The target is a CHRD domain-containing protein from Bacteroidota, and the sequence shown may be a single domain of it. Its site combines strands and loops, where small alanine side chains lie alongside histidines, an isoleucine and a proline.

Target sequence: MKNADKRISREFVNTGIVLSGAQETPSVPSSAVGTMDVFYTRETRILSYNLKWSGLTGNVAAMHIHGLGPTGFIAGIVQTFSTSSIVRCPTINNTTCGSFSGTLFVDGVVVKENDLLNGFYYLNIHTAAYPGGEIRGQITFQ

Starting binder, a nanobody (VHH): EVQLVESGGGLVQAGGSLRLSCVASGITIGDYYMAWYRQPPGNERDWVATIDDDITDYADSVKGRFTVSRDNAKNTLYLQMNSLEPEDTATYYCWDSEELIWGQGTLVTVSS

The predicted pose of the binder on its target:
Amino acid sequence: MKNADKRISREFVNTGIVLSGAQETPSVPSSAVGTMDVFYTRETRILSYNLKWSGLTGNVAAMHIHGLGPTGFIAGIVQTFSTSSIVRCPTINNTTCGSFSGTLFVDGVVVKENDLLNGFYYLNIHTAAYPGGEIRGQITFQ
Amino acid sequence: EVQLVESGGGLVQAGGSLRLSCVASGITIGDYYMAWYRQPPGNERDWVATIDDDITDYADSVKGRFTVSRDNAKNTLYLQMNSLEPEDTATYYCWDSEELIWGQGTLVTVSS
Repeated sequence: MKNADKRISREFVNTGIVLSGAQETPSVPSSAVGTMDVFYTRETRILSYNLKWSGLTGNVAAMHIHGLGPTGFIAGIVQTFSTSSIVRCPTINNTTCGSFSGTLFVDGVVVKENDLLNGFYYLNIHTAAYPGGEIRGQITFQ
Repeated sequence: EVQLVESGGGLVQAGGSLRLSCVASGITIGDYYMAWYRQPPGNERDWVATIDDDITDYADSVKGRFTVSRDNAKNTLYLQMNSLEPEDTATYYCWDSEELIWGQGTLVTVSS
């Protein structure tokens, strides 16, 4: 029901999106967990996201947004993130925990608004142990 | 089109050295995260070494013997392998995190 009304709304939010190995394709047996908050507004066409994670098997090798990939499907890269912009957890001396914030412009060509609002993009984190991705979560809105 | 091509593999006696190259085309390798992996005959692909900017890391089994480096002018990633042991026998692959691309591999055989 709420997805059918998204064409009227101008602002879209979802908080606490879970990233996990179970959402990779095929599933990854990692105990790592991530959470992501997302914000989108039609006025600016900017998707903003805030990501936190812990328990990775090692340093982040890459972080990407992929599309078009609904749940259970693998898709190509839409956005690559610089790993130098990762903020590590300040109280834990390890490389397996951190946070990252970024934006993506919905240009109507590479990223289409309807596909974004229908949950066909996902974010994942790659590590040396899992070069195909260790944890994944779909970008969805409430 | 993005491609990674490994070379420099071959047959070498234990204790010897080899230098592997991975030449990239269609991308500029710059300072992005890249890695070497290896697949011993009949086994799964294992991580060997990582370079991210100037920071390197190595699997315990190769620390002190292998060195990863890159030459941005030649768009090439290297793996210098010293003090080779028979258990280093494998097909070696380079991996690029920017496009999630694997090379086709180069075979290294270390005889005792």

Residues are numbered sequentially along each chain, not by an antibody scheme. At the start, the binder's CDR loops place Y33 against target A61, W95 against A61 and P131, and L100 against H64, I77 and H126. The backbone of binder S97 hydrogen-bonds to target H64. Framework residues Y37, W47 and W102 together cover target A128 and P131.

All structures and outcomes here come from computation, not from experiment. Each variant makes one swap in the reference, meaning the best binder design so far.

## G30S in CDR1

Applied to the reference, G30S is predicted to disfavor binding. G30 has no lasting contact with the target, and the serine variant cannot be placed with confidence. Glycine may permit a loop shape that serine strains, but the contacts offer no explanation. G30 stays.

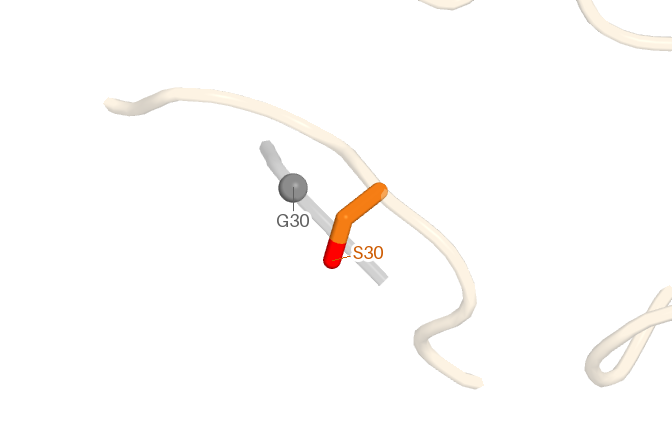
G30S, with no target residue near enough to draw; close-ups show the old side chain in gray, the new one in orange and any target residues in blue. Only one of the repeated predictions is pictured each time, with dashes for its possible hydrogen bonds; the text counts only contacts that most of the models share.

## Y32R in CDR1

It seems from the model that Y32R is favorable to binding. Neither side chain steadily touches the target, but CDR3 gains contacts: S97 rests against target A61, and the backbone of E98 hydrogen-bonds to target H64. The benefit may therefore be indirect, arising from how the neighboring loop sits. R32 enters the reference.

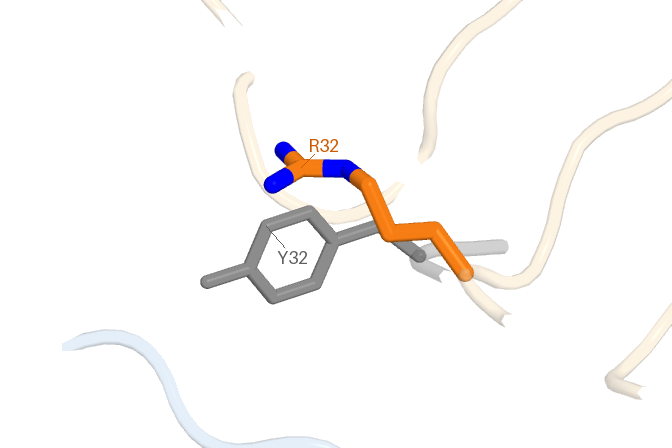
Y32R, with no target residue close enough to appear.

## Y33K in CDR1

Relative to the reference, Y33K is expected to be highly detrimental to binding. The tyrosine now lies against target V60 and A61, whereas the lysine variant has no reliable bound arrangement. A flexible, charged chain is probably a poor cover for this nonpolar patch. Y33 is kept.

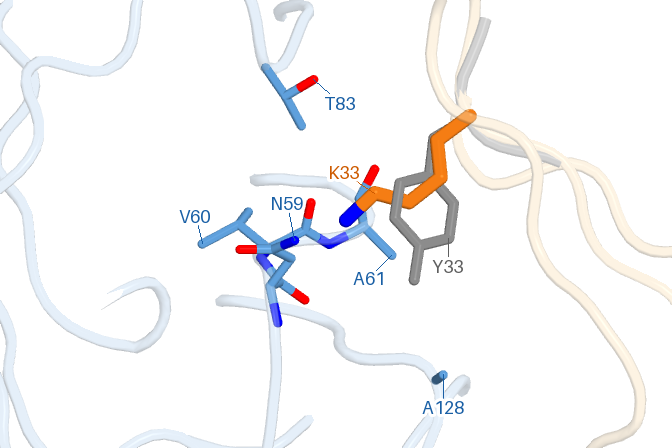
Y33K laid onto the reference's pose, with target N59, V60, A61, T83 and A128.

## D52Y in CDR2

For binding to the target, D52Y is computed to be beneficial. The aspartate makes no persistent contact, while the tyrosine both leans on target N59 and hydrogen-bonds to it. Its greater reach and polar tip appear to suit an asparagine, whose amide can donate or accept hydrogen bonds. Y52 is carried forward.

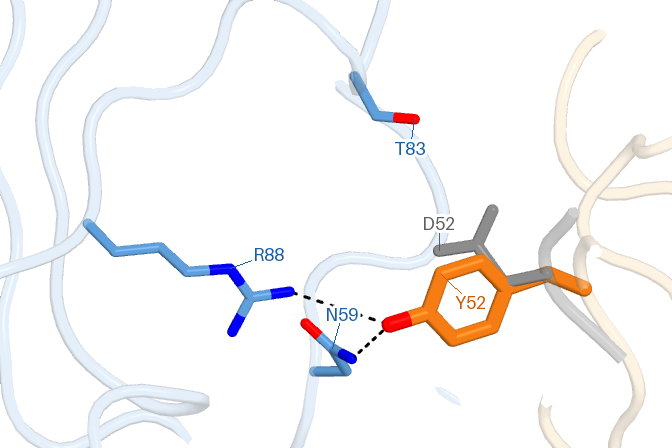
D52Y with target N59, T83 and R88.

## W95F in CDR3

The W95F variant is predicted to associate far less readily than the reference. Tryptophan spans target A61 and P131, and with phenylalanine the binder's placement becomes uncertain. The smaller ring may be unable to bridge the strand and loop that carry these residues, so aromatic character alone seems insufficient. W95 remains.

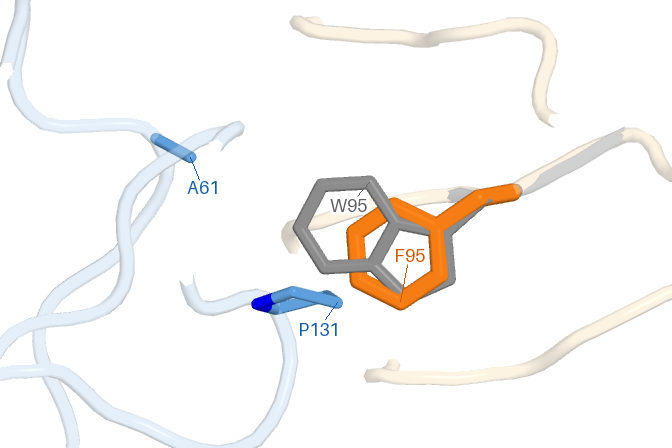
W95F superimposed on the reference's pose, with target A61 and P131.

## T50V in CDR2

Applied to the reference, T50V favors modelled binding. Both residues only graze target A128, so the contacts do not account for the gain. Valine has nearly the shape of threonine, with a methyl in place of the hydroxyl, which may be more comfortable beside a nonpolar alanine. V50 joins the reference.

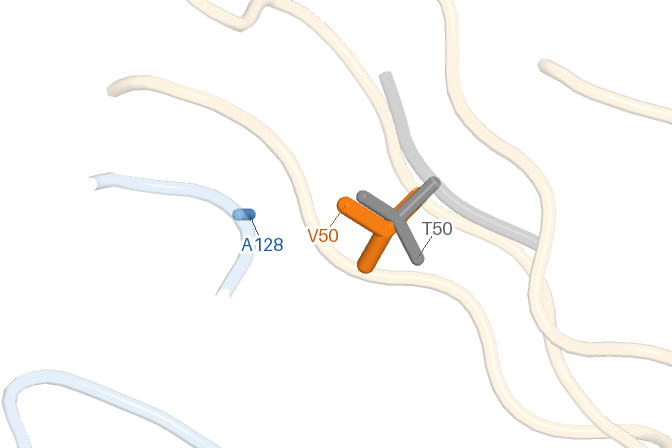
T50V beside target A128.

## Y33F in CDR1

Y33F, when placed in the reference, seems unfavorable to predicted binding. Phenylalanine keeps the packing on target V60 and A61 and even adds A128, which leaves the decline unexplained. The tyrosine's hydroxyl may help position the ring. Touching more residues does not necessarily improve a design, and Y33 stays.

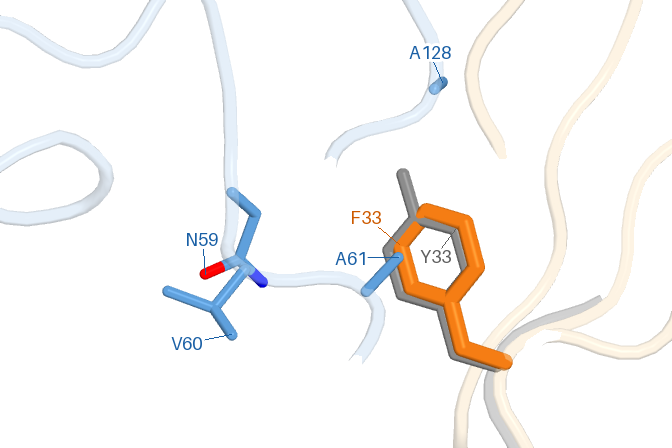
Y33F with target N59, V60, A61 and A128.

## S97A in CDR3

Relative to the reference, S97A is expected to benefit binding. The serine sits against target A61 and hydrogen-bonds to its backbone, while alanine keeps only the packing. A hydroxyl must shed water to enter an interface, and this bond may not repay that cost. A97 is adopted.

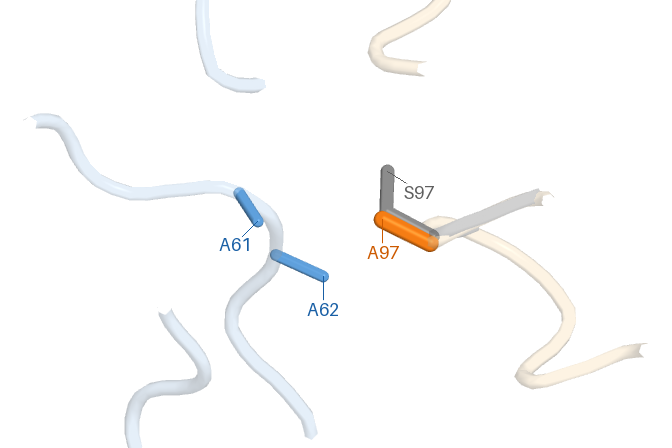
S97A beside target A61 and A62.

## Y52R in CDR2

For binding to the target, Y52R is predicted to be detrimental. Arginine trades the tyrosine's contacts with target N59 for a hydrogen bond to the backbone of target V60, and binder Y33 loses its packing on V60. The swap also brings a positive charge close to target R88, so repulsion plausibly adds to these losses. Y52 is retained.

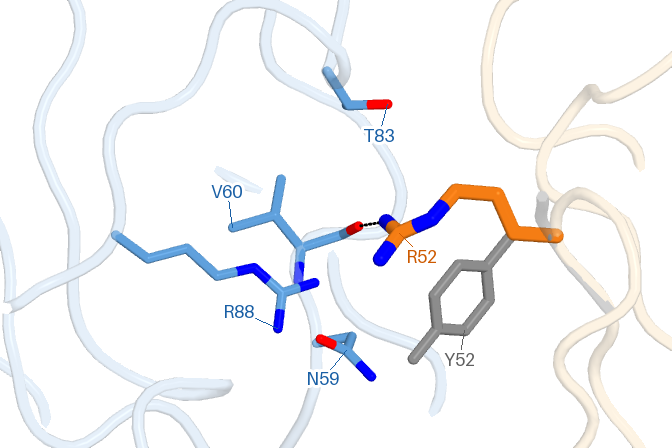
Y52R with target N59, V60, T83 and R88.

## L100N in CDR3

With L100N, the modelled binder associates much less readily than the reference. Leucine nestles against target H64, I77 and H126, but asparagine merely brushes these and P131. Although histidines are polar, their ring faces can pack against hydrocarbon, and this cluster seems to prefer that to an amide. L100 stays.

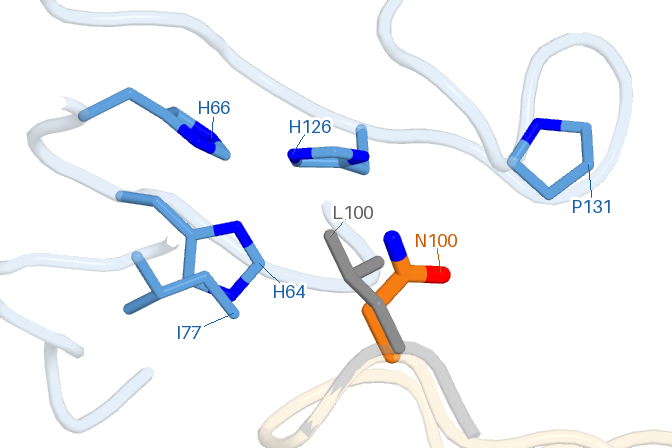
L100N with target H64, H66, I77, H126 and P131.

## Y52M in CDR2

Introduced into the reference, Y52M disfavors computed binding. The hydrogen bond and packing with target N59 give way to a glancing contact with target T83. Methionine is uncharged, which suggests that losing N59 is costly even without the repulsion proposed for arginine. The reference keeps Y52.

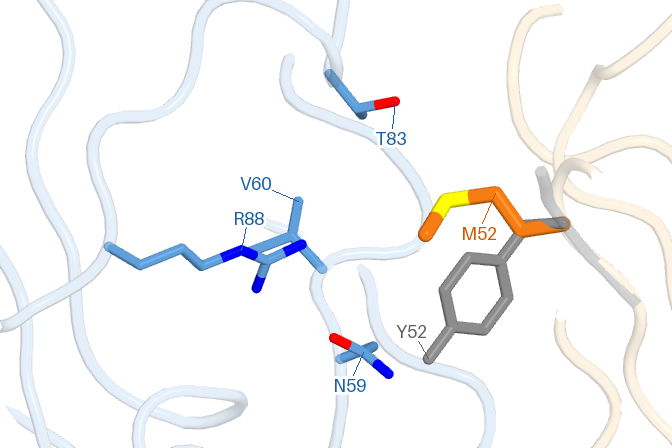
Y52M with target N59, V60, T83 and R88.

## A97G in CDR3

In the model, A97G appears strongly unfavorable to binding. Alanine's methyl presses on target A61, and without it no dependable pose emerges. Glycine probably both leaves a gap and loosens the loop. Together with the serine result, this suggests that the hydroxyl is dispensable but the side-chain carbon matters. A97 remains.

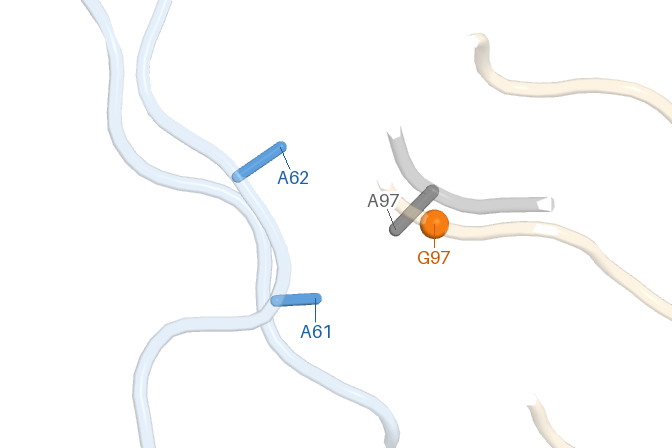
A97G beside target A61 and A62.

## Y33L in CDR1

Compared with the reference, Y33L is predicted to be very detrimental to binding. The ring that covers target V60 and A61 is gone, and the variant cannot be positioned reliably. Since phenylalanine costs less, a branched side chain may fit here more awkwardly than a flat one, though both are nonpolar. Y33 is kept.

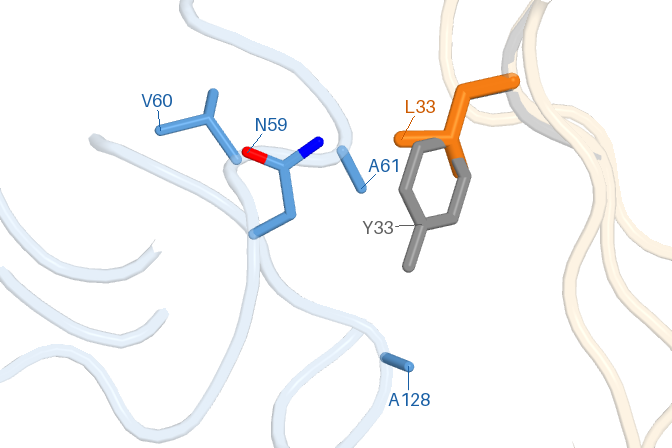
Y33L overlaid on the reference's pose, with target N59, V60, A61 and A128.

## Y33S in CDR1

For modelled binding to the target, Y33S is detrimental. Serine gives up target V60 but still touches A61 and hydrogen-bonds to its backbone. Nearby, binder V50 settles against target A128, while binder Y52 meets target A61 and loses its hydrogen bond to N59. The new contacts may partly compensate, which would explain why serine costs less than lysine or leucine. Y33 stays.

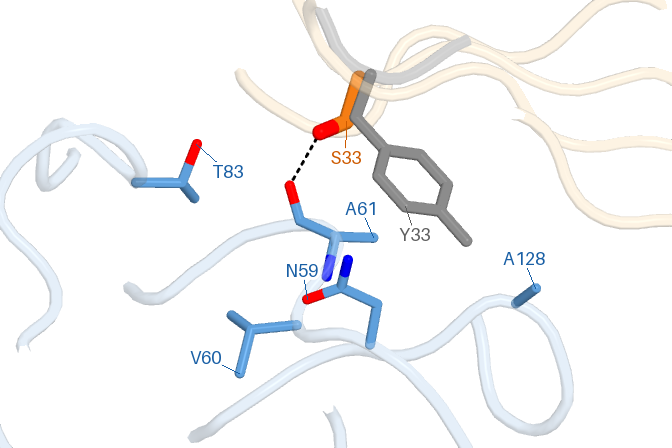
Y33S with target N59, V60, A61, T83 and A128.

## E98D in CDR3

The E98D variant is expected to associate about as readily as the reference. Like glutamate, aspartate rests on target T80 and hydrogen-bonds through its backbone to target H64. An added backbone bond to T80 brings no clear advantage, so E98 is retained.

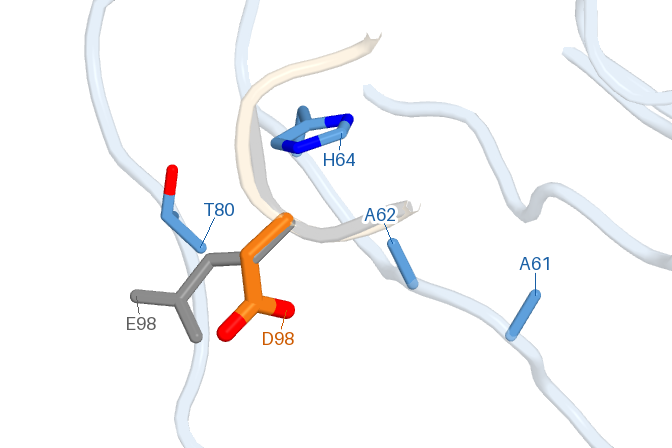
E98D with target A61, A62, H64 and T80.

## E98Y in CDR3

Applied to the reference, E98Y is computed to be roughly binding-neutral. Tyrosine preserves the backbone bond to target H64 and the packing on T80, and it too adds a backbone bond to T80. That a large, uncharged ring does about as well as glutamate suggests that neither size nor charge matters much here. E98 remains.

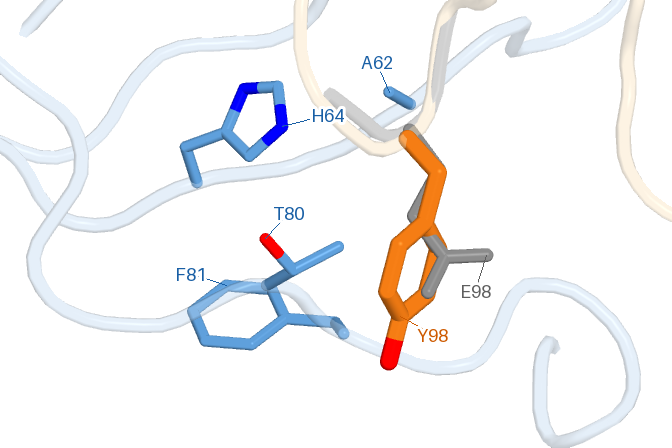
E98Y with target A62, H64, T80 and F81.

## E98N in CDR3

It seems that E98N, when placed in the reference, is largely inconsequential for predicted binding. Asparagine keeps both the backbone bond to target H64 and the contact with target T80. This position probably contributes mostly through its main chain, which all these residues share. E98 stays.

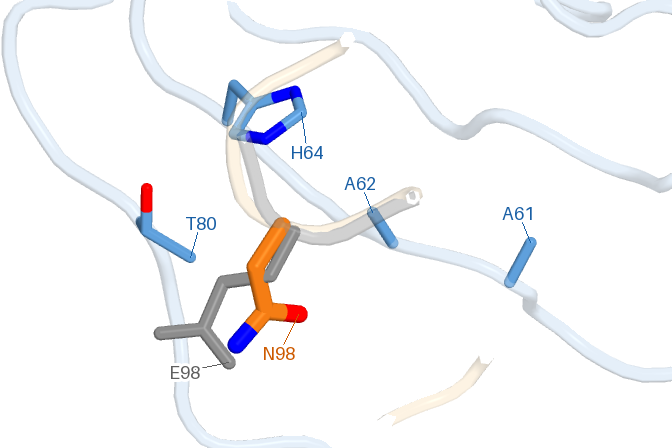
E98N with target A61, A62, H64 and T80.

## The resulting design and its interface

The best design overall carries Y32R, T50V, D52Y and S97A. It is predicted to bind far better than the starting nanobody, and its interface is modelled with confidence.

Final sequence: EVQLVESGGGLVQAGGSLRLSCVASGITIGDRYMAWYRQPPGNERDWVAVIYDDITDYADSVKGRFTVSRDNAKNTLYLQMNSLEPEDTATYYCWDAEELIWGQGTLVTVSS

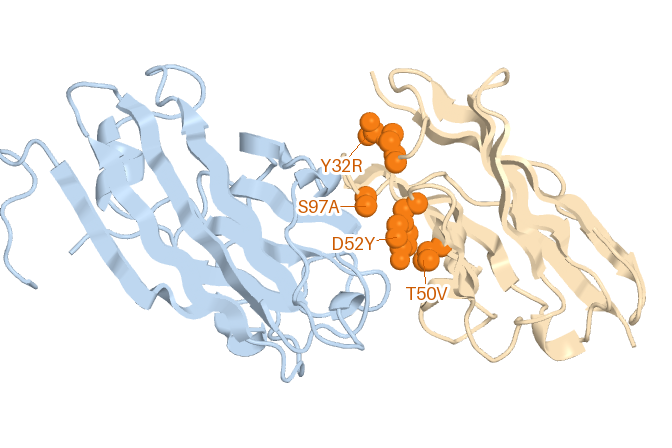
The whole final complex, with the target in pale blue, the binder in pale orange and the side chains that differ from the start as orange spheres.

The predictions favor a binder that covers the target's small nonpolar residues with aromatic rings. Tyrosine at binder position 33 lies over target V60 and A61, and tryptophan at 95 bridges A61 and P131. Framework Y37, W47 and W102 complete the cover of target A128 and P131, with Y37 also hydrogen-bonding to the A128 backbone, although no swap tests these three.

Around this core, the preferred binder residues are leucine at 100 against target H64, I77 and H126, alanine at 97 against target A61, and tyrosine at 52 to reach target N59. Arginine at 32 and valine at 50 are also favored, despite little or no direct contact. Position 98 offers its backbone to target H64 and tolerates varied side chains.

The predictions argue most strongly against a smaller ring at binder position 95, glycine at 97, a polar amide at 100, and lysine or leucine at 33. They also discourage serine at 30, phenylalanine or serine at 33, and side chains at 52 that give up target N59, including one that brings a positive charge near target R88.